Interviewer: The target is an SRPBCC family protein from Halobacteriales, or possibly one domain of it: MGPSSGKDTAPIDYDVLDRLGHRLSGSERFESVEYRPDCAPNSVVLSFDLGYFPVEVERASLQIRWDENNDFSFQYTEHWKDGDHWECRWDCHPNTHSAREHFYSPPDVAPPGTDEPYSEDWRDVTVGILGKLDARIMGLWE

The starting design is a helical minibinder of 84 residues: MTEEELELVEEAAEEFLEKYSSAEELRDIFSDYPTFKKEAQEFLRKKFPDYDDDEFDDLFYEVVELVKEELFQLFKEVVKEKKR

In silico complex, binder last:
Amino acid sequence: MGPSSGKDTAPIDYDVLDRLGHRLSGSERFESVEYRPDCAPNSVVLSFDLGYFPVEVERASLQIRWDENNDFSFQYTEHWKDGDHWECRWDCHPNTHSAREHFYSPPDVAPPGTDEPYSEDWRDVTVGILGKLDARIMGLWE
Amino acid sequence: MTEEELELVEEAAEEFLEKYSSAEELRDIFSDYPTFKKEAQEFLRKKFPDYDDDEFDDLFYEVVELVKEELFQLFKEVVKEKKR
Repeated sequence: MGPSSGKDTAPIDYDVLDRLGHRLSGSERFESVEYRPDCAPNSVVLSFDLGYFPVEVERASLQIRWDENNDFSFQYTEHWKDGDHWECRWDCHPNTHSAREHFYSPPDVAPPGTDEPYSEDWRDVTVGILGKLDARIMGLWE
Repeated sequence: MTEEELELVEEAAEEFLEKYSSAEELRDIFSDYPTFKKEAQEFLRKKFPDYDDDEFDDLFYEVVELVKEELFQLFKEVVKEKKR
């Protein structure tokens, strides 16, 4: 496999997406799970139950893509009633070595941490990322 | 998963959770998931030495889900108190 180029893509792993949707739909964190787009889903979108967020948060969601070559993308987005938003993205491109965190937060954009190796097992990746999201959400109450 | 396996999963999760007393402790564990995974797998291998790798992985991830859910229950209590 070559370096990460725009031509090194794999089809969506529908089995992993289905397992993700089922596993996460059982979590009380989320009020809904959708596969998007309806006709040919390429992602799972989970909407957080806002009962666990300060009233200032208007909505929060997690969007997940997983490919057959174990590339993945987890994108968390949070919108605040004052118009601010906060987002964080975890991507993995196996040919470049490890997954990276990317933080996009207006007005305080900070670079992600150092690259860390991620398991190719979606269960490990999911637990790890949910743990980081739990820490963020709990931090909103501190 | 059989009823017997479910009971074993629930017992293992409960036993593992006895080590932790607060939402902050559980949050800290999942902030360092690789360390948690290693420790939990060592614990579970001792309890289930005859499972093959695939059976063990399924069991492990079910235990992880129960532990993670307990973290969330503790978090819910924090949110309830803050909303007062």

Where do they meet?

Designer: Mostly along binder helix 4, with help from helices 2 and 3. The target offers a helical face running from Arg123 to Trp141, flanked by its Arg23, Tyr52 and a loop carrying Glu28 and Arg29. Every structure and binding effect here is a computed prediction, not a measurement.

Interviewer: What happens with Tyr61→Phe/Phe75→Tyr, both in binder helix 4?

Designer: The modelled interaction gets weaker. Phe61 lacks the hydroxyl that hydrogen-bonded to target Asp124, and settles against target Arg23, Leu24 and Val127. Tyr75 hydrogen-bonds to target Glu142 but leaves the target's Tyr52, Ile137 and Trp141. The whole binder shifts, perhaps because a hydroxyl fits that nonpolar patch poorly.

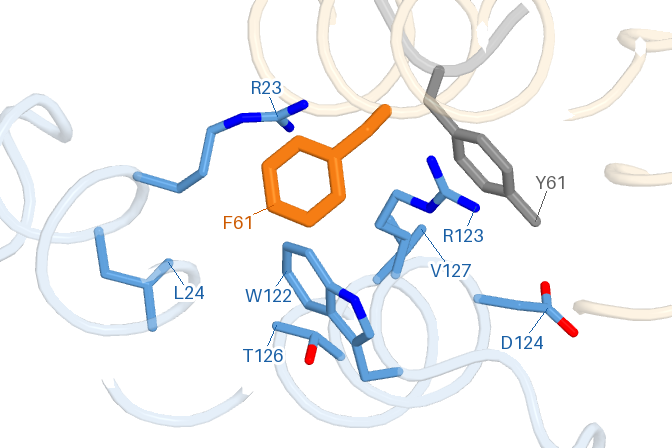
Tyr61→Phe near target Arg23, Arg123, Asp124 and Val127, with the old side chain gray, the new one orange and target residues blue. Only one of the repeated predictions is pictured each time, with dashes for its possible hydrogen bonds; the text goes by what most predictions agree on, which may be fewer bonds.

Interviewer: And Lys68→Val/Phe72→Arg, midway along that helix?

Designer: This pair is predicted to diminish binding. Lys68 only grazed the target, and valine reaches even less. Phe72 lay against target Glu28, Arg29 and Tyr52. Arginine gains a salt bridge to target Asp134 but puts positive charge beside Arg29, which may outweigh it.

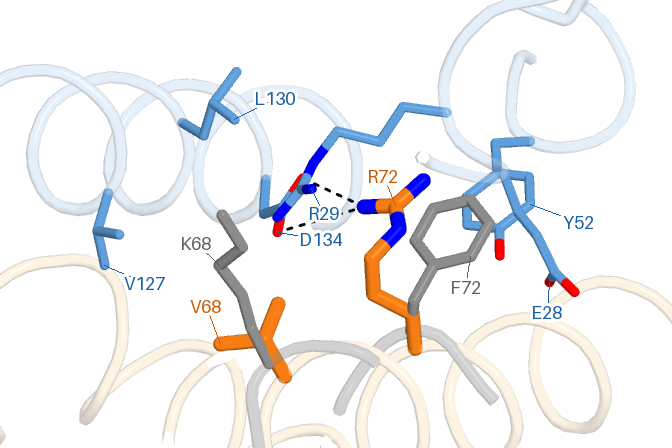
Phe72→Arg and Lys68→Val with target Glu28, Arg29, Tyr52 and Asp134.

Interviewer: How does Tyr61→Phe/Phe75→Met fare?

Designer: Predicted binding stays about level. Phe61 loses the hydrogen bond but remains against target Arg123 and Asp124. Met75 keeps target Ile137 and Met138 while letting go of Tyr52 and Trp141. Since the Phe61 design with Tyr75 fares worse, position 75 seems to accept a flexible nonpolar chain more readily than a hydroxyl-bearing ring.

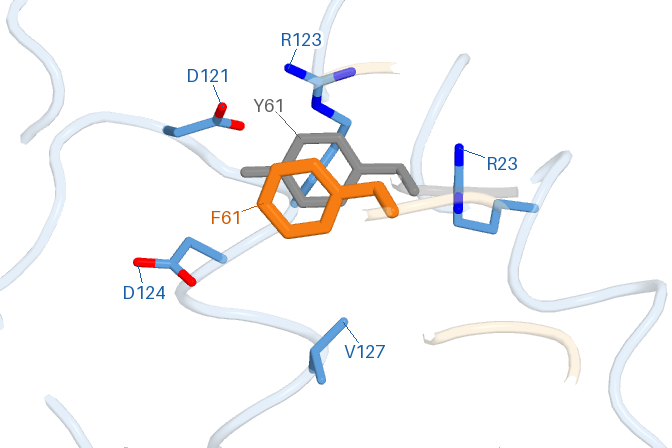
Tyr61→Phe beside target Asp121, Arg123 and Asp124.

Interviewer: What about Tyr33→Arg/Phe75→Asn, in helices 3 and 4?

Designer: The modelled interaction gets much weaker, and no reliable binding arrangement emerges. Tyr33 hydrogen-bonded to target Asp124 and covered Val127 and Gly128, while Phe75 filled the nonpolar patch. Replacing both rings with polar groups plausibly removes two anchors, though I can't apportion the loss.

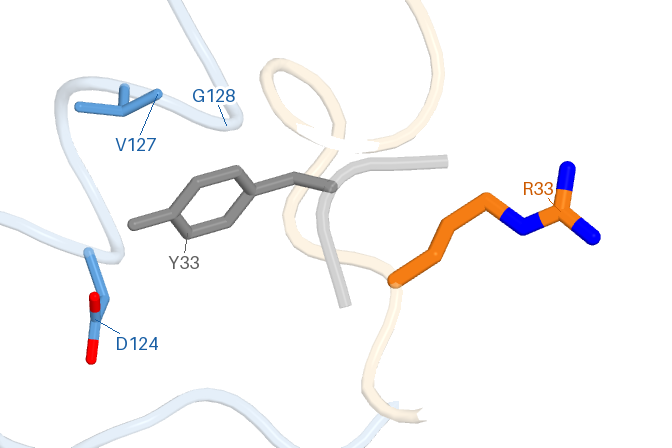
Tyr33→Arg laid onto the earlier design's pose, with target Asp124, Val127 and Gly128.

Interviewer: Take Val64→Ser/Lys83→Arg, in the middle and at the end of helix 4.

Designer: There is little change in predicted binding. Serine gives up the valine's contact with target Val127. Arg83 stays against target Trp141, and its hydrogen bond moves from the target backbone at Gly51 to Phe53. One long, positive side chain appears to stand in for the other.

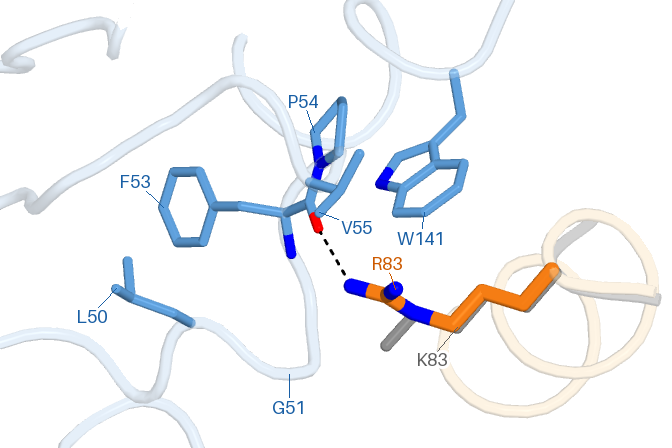
Lys83→Arg among target Gly51, Phe53 and Trp141.

Interviewer: What does Glu69→Val/Phe72→Ile do, one turn apart on helix 4?

Designer: It is predicted to diminish binding. Valine removes a negative charge near target Glu28 but makes no lasting contact. Ile72 touches only target Arg29, losing Glu28 and Tyr52. The reduced contact may matter, as may the modest helix-forming tendency of these branched residues.

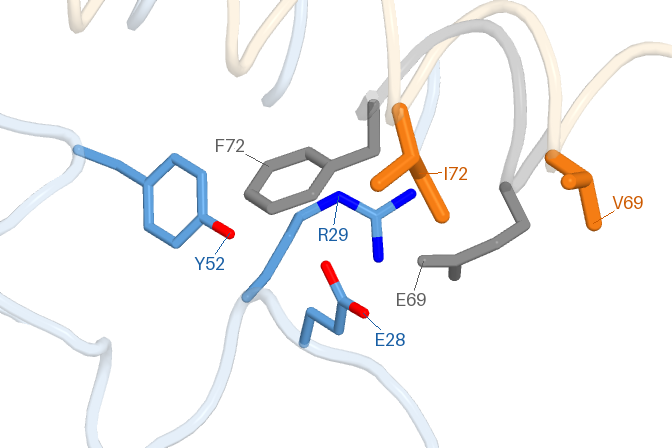
Phe72→Ile and Glu69→Val facing target Glu28, Arg29 and Tyr52.

Interviewer: Over in helix 2, what about Ala23→Val/Phe30→Leu?

Designer: The modelled interaction holds roughly steady. Ala23 only brushed target Met138, and valine finds no regular partner. Leu30 trades the ring's packing against target Val127 for a faint touch on Gly131, so that packing looks dispensable.

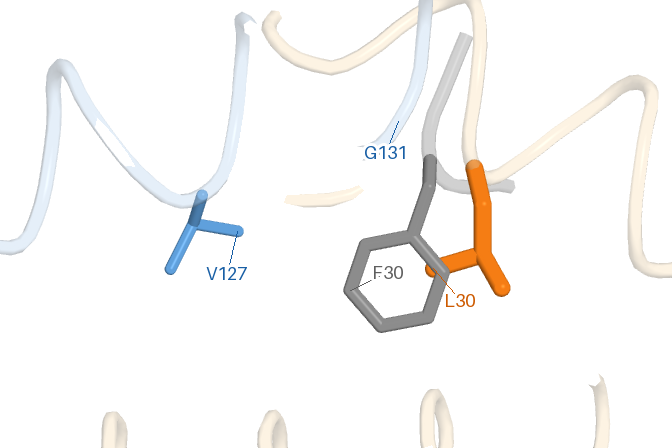
Phe30→Leu near target Val127 and Gly131.

Interviewer: And Tyr61→Asp/Lys83→Trp?

Designer: Those mutations are predicted to diminish binding sharply, leaving the binder without a dependable placement. Aspartate removes the ring that rested on target Arg123 and Asp124 and could repel the latter. Tryptophan also replaces the lysine that bonded to the backbone of target Gly51. Either could contribute.

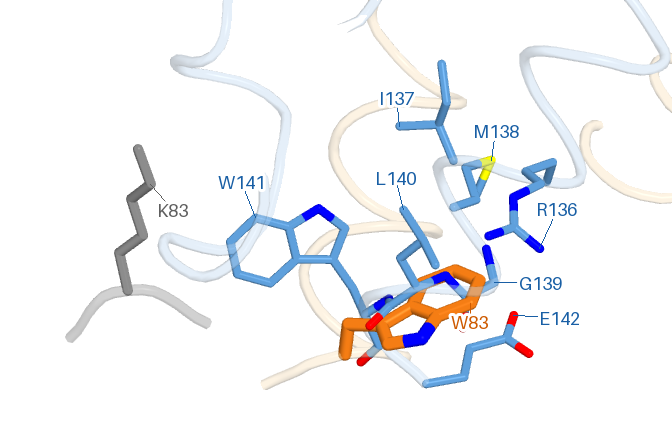
Lys83→Trp laid onto the earlier design's pose, near target Met138, Trp141 and Glu142.

Interviewer: How about Leu71→Trp/Lys76→Met, in helix 4?

Designer: Predicted binding is essentially unchanged. Trp71 rests on target Asp134, which leucine hardly reached. Met76 keeps the lysine's packing against target Tyr52 but loses its salt bridge to Glu28. The effects may cancel, or both may be small.

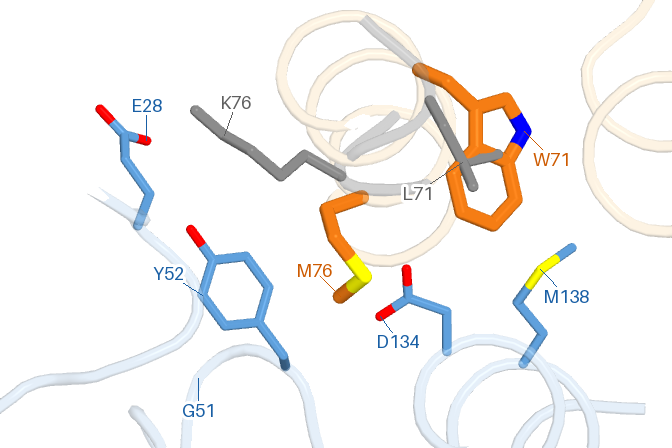
Lys76→Met and Leu71→Trp with target Glu28, Tyr52 and Asp134.

Interviewer: What comes of Glu62→Asp/Lys83→Trp, on the same helix?

Designer: A weaker modelled interaction. Asp62 forms a salt bridge with target Arg23, which glutamate only skimmed. Trp83 lies against target Val55 and Trp141 but loses the backbone hydrogen bond. Both designs containing Trp83 fall behind, suggesting that lysine or arginine suits this end better, although neither isolates the mutation.

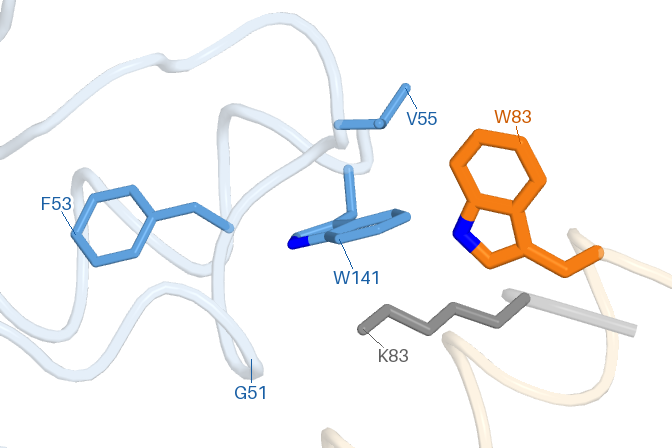
Lys83→Trp beside target Gly51, Val55 and Trp141.

Interviewer: And Arg27→His/Glu65→Asp, in helices 2 and 4?

Designer: The modelled interaction is about as strong as before. His27 keeps target Ala135 but loses Met138 and the salt bridge to Glu142. Asp65 preserves the pairing with target Arg23. Binder Asp58 also loses its bridge to target Arg123, so these charge pairs may individually add little.

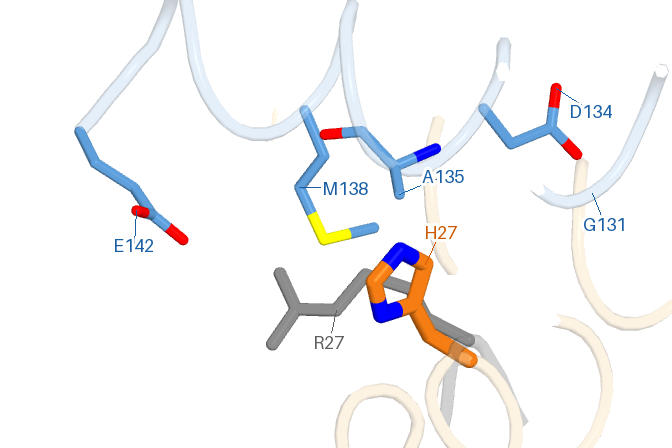
Arg27→His with target Ala135, Met138 and Glu142.

Interviewer: What is the effect of Tyr33→Phe/Glu69→Leu?

Designer: They are predicted to diminish binding greatly, and the complex has no trustworthy arrangement. Phe33 cannot supply the hydrogen bond to target Asp124, while Leu69 removes the acid near target Glu28. The missing hydroxyl is a tempting explanation, but position 69 could be responsible too.

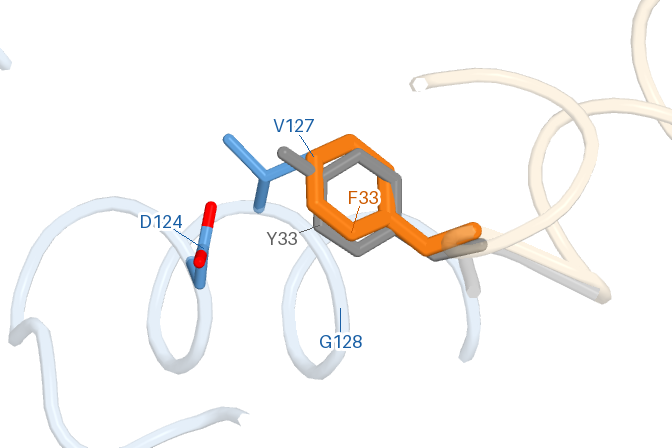
Tyr33→Phe near target Asp124, Val127 and Gly128.

Interviewer: What about Asp57→Tyr/Glu69→Leu, both in helix 4?

Designer: The modelled interaction gets far weaker. Asp57 had only fleeting contact with target Arg123, and neither new side chain engages the target consistently, so the contacts don't explain a drop this large. Still, every design with a nonpolar residue at 69 loses ground, which hints that glutamate is useful despite nearby target Glu28.

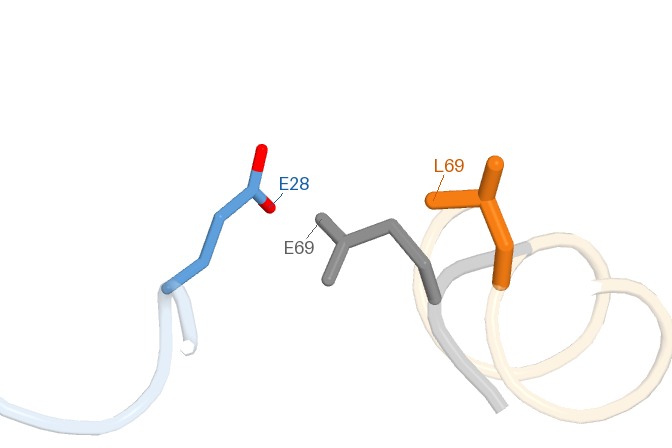
Glu69→Leu opposite target Glu28.

Interviewer: How does Ser31→Ala/Phe72→Tyr fare, in helices 2 and 4?

Designer: It is predicted to boost binding, and replaces the starting design as the running best. Ala31 drops the serine's marginal contact with target Ala135. Tyr72 leaves target Glu28, stays against Arg29 and Tyr52, and adds a hydrogen bond to Asp134. That bond could help, as could alanine's preference for helices.

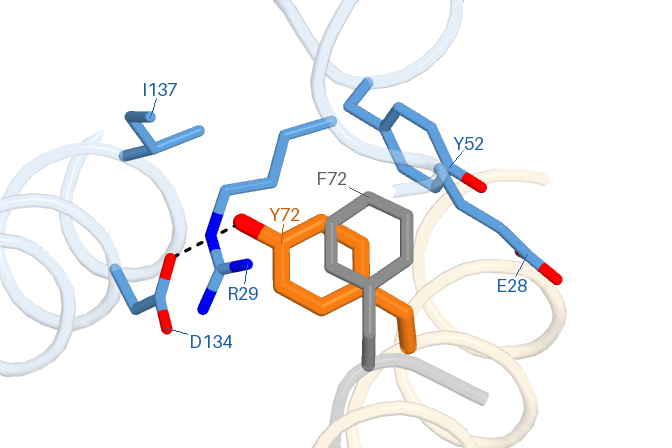
Phe72→Tyr among target Arg29, Tyr52 and Asp134.

Interviewer: From that design, what does Leu71→Ser/Tyr72→Asp do?

Designer: The modelled interaction gets stronger, and both mutations join the running best. Ser71 gives up the packing that leucine now had against target Asp134 and Met138. Asp72 trades the ring's contacts for a salt bridge to target Arg29, despite sitting near Asp134. Binder Phe75 gains contact with both of those residues, perhaps using the freed space. Alongside the Arg72 and Ile72 designs, this suggests that position 72 benefits from a polar partner, provided it brings no positive charge to Arg29.

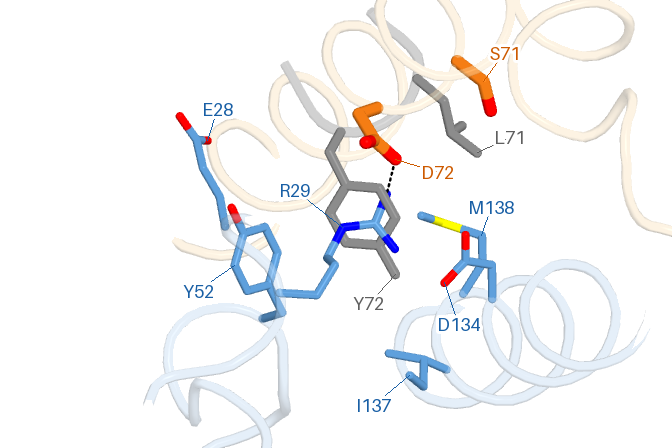
Tyr72→Asp and Leu71→Ser with target Arg29, Tyr52, Asp134 and Met138.

Interviewer: And Tyr61→Phe/Val64→Ile on top of that?

Designer: The pair is predicted to boost binding and becomes the running best. Phe61 forfeits the hydrogen bond to target Asp124 but keeps its packing and adds target Val127, which the larger Ile64 also touches. Binder Asp58 regains its bridge to target Arg123. Phe61 brought no gain in its earlier pairings, so the benefit may come from Ile64 or from the two nonpolar groups together.

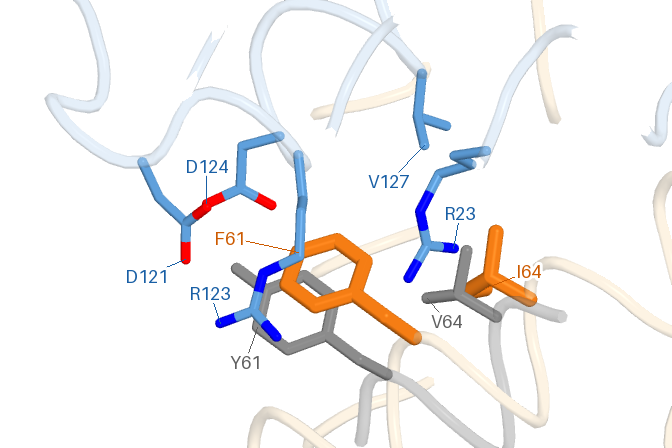
Tyr61→Phe and Val64→Ile around target Arg123, Asp124 and Val127.

Interviewer: Which design comes out best overall?

Designer: That one, carrying Ser31→Ala/Tyr61→Phe/Val64→Ile/Leu71→Ser/Phe72→Asp relative to the start. Its modelled interaction is far stronger than the starting design's, and its interface is predicted with confidence.

Its sequence is: MTEEELELVEEAAEEFLEKYSSAEELRDIFADYPTFKKEAQEFLRKKFPDYDDDEFDDLFFEVIELVKEESDQLFKEVVKEKKR

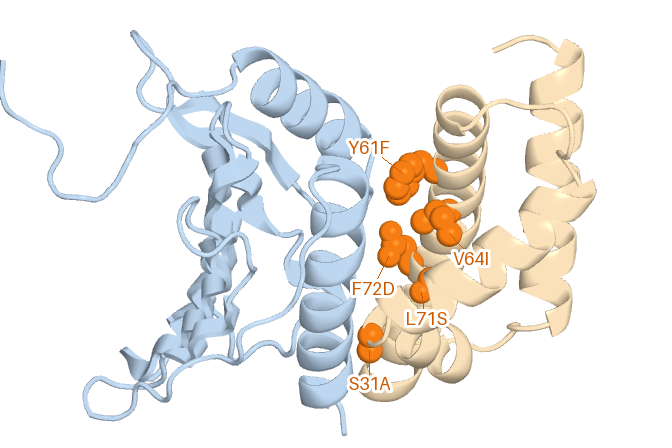
The whole final complex, with the target pale blue, the binder pale orange and side chains that differ from the start as orange spheres.

Interviewer: So what does this target want from a binder?

Designer: The predictions favor two nonpolar anchors with polar contacts around them. At one, binder Tyr33, Phe61 and Ile64 cover target Val127, while Tyr33 and Lys37 bond to target Asp124. At the other, binder Phe75 fills the patch formed by target Tyr52, Ile137, Met138 and Trp141, supported by binder Val79. Methionine appears tolerable at 75.

Between the anchors, they favor aspartate at binder position 72, facing target Arg29, together with a small serine at 71. Binder Lys68 pairs with target Asp134 in that arrangement. Acids at binder 58 and 65 meet target Arg123 and Arg23, and lysine or arginine suits position 83. Binder positions 27, 30 and 76 seem more forgiving.

They disfavor replacing Tyr33, placing aspartate at 61, nonpolar residues at 69, arginine or isoleucine at 72, tyrosine or asparagine at 75, and tryptophan at 83. Because the mutations come in pairs, each of these preferences remains an inference.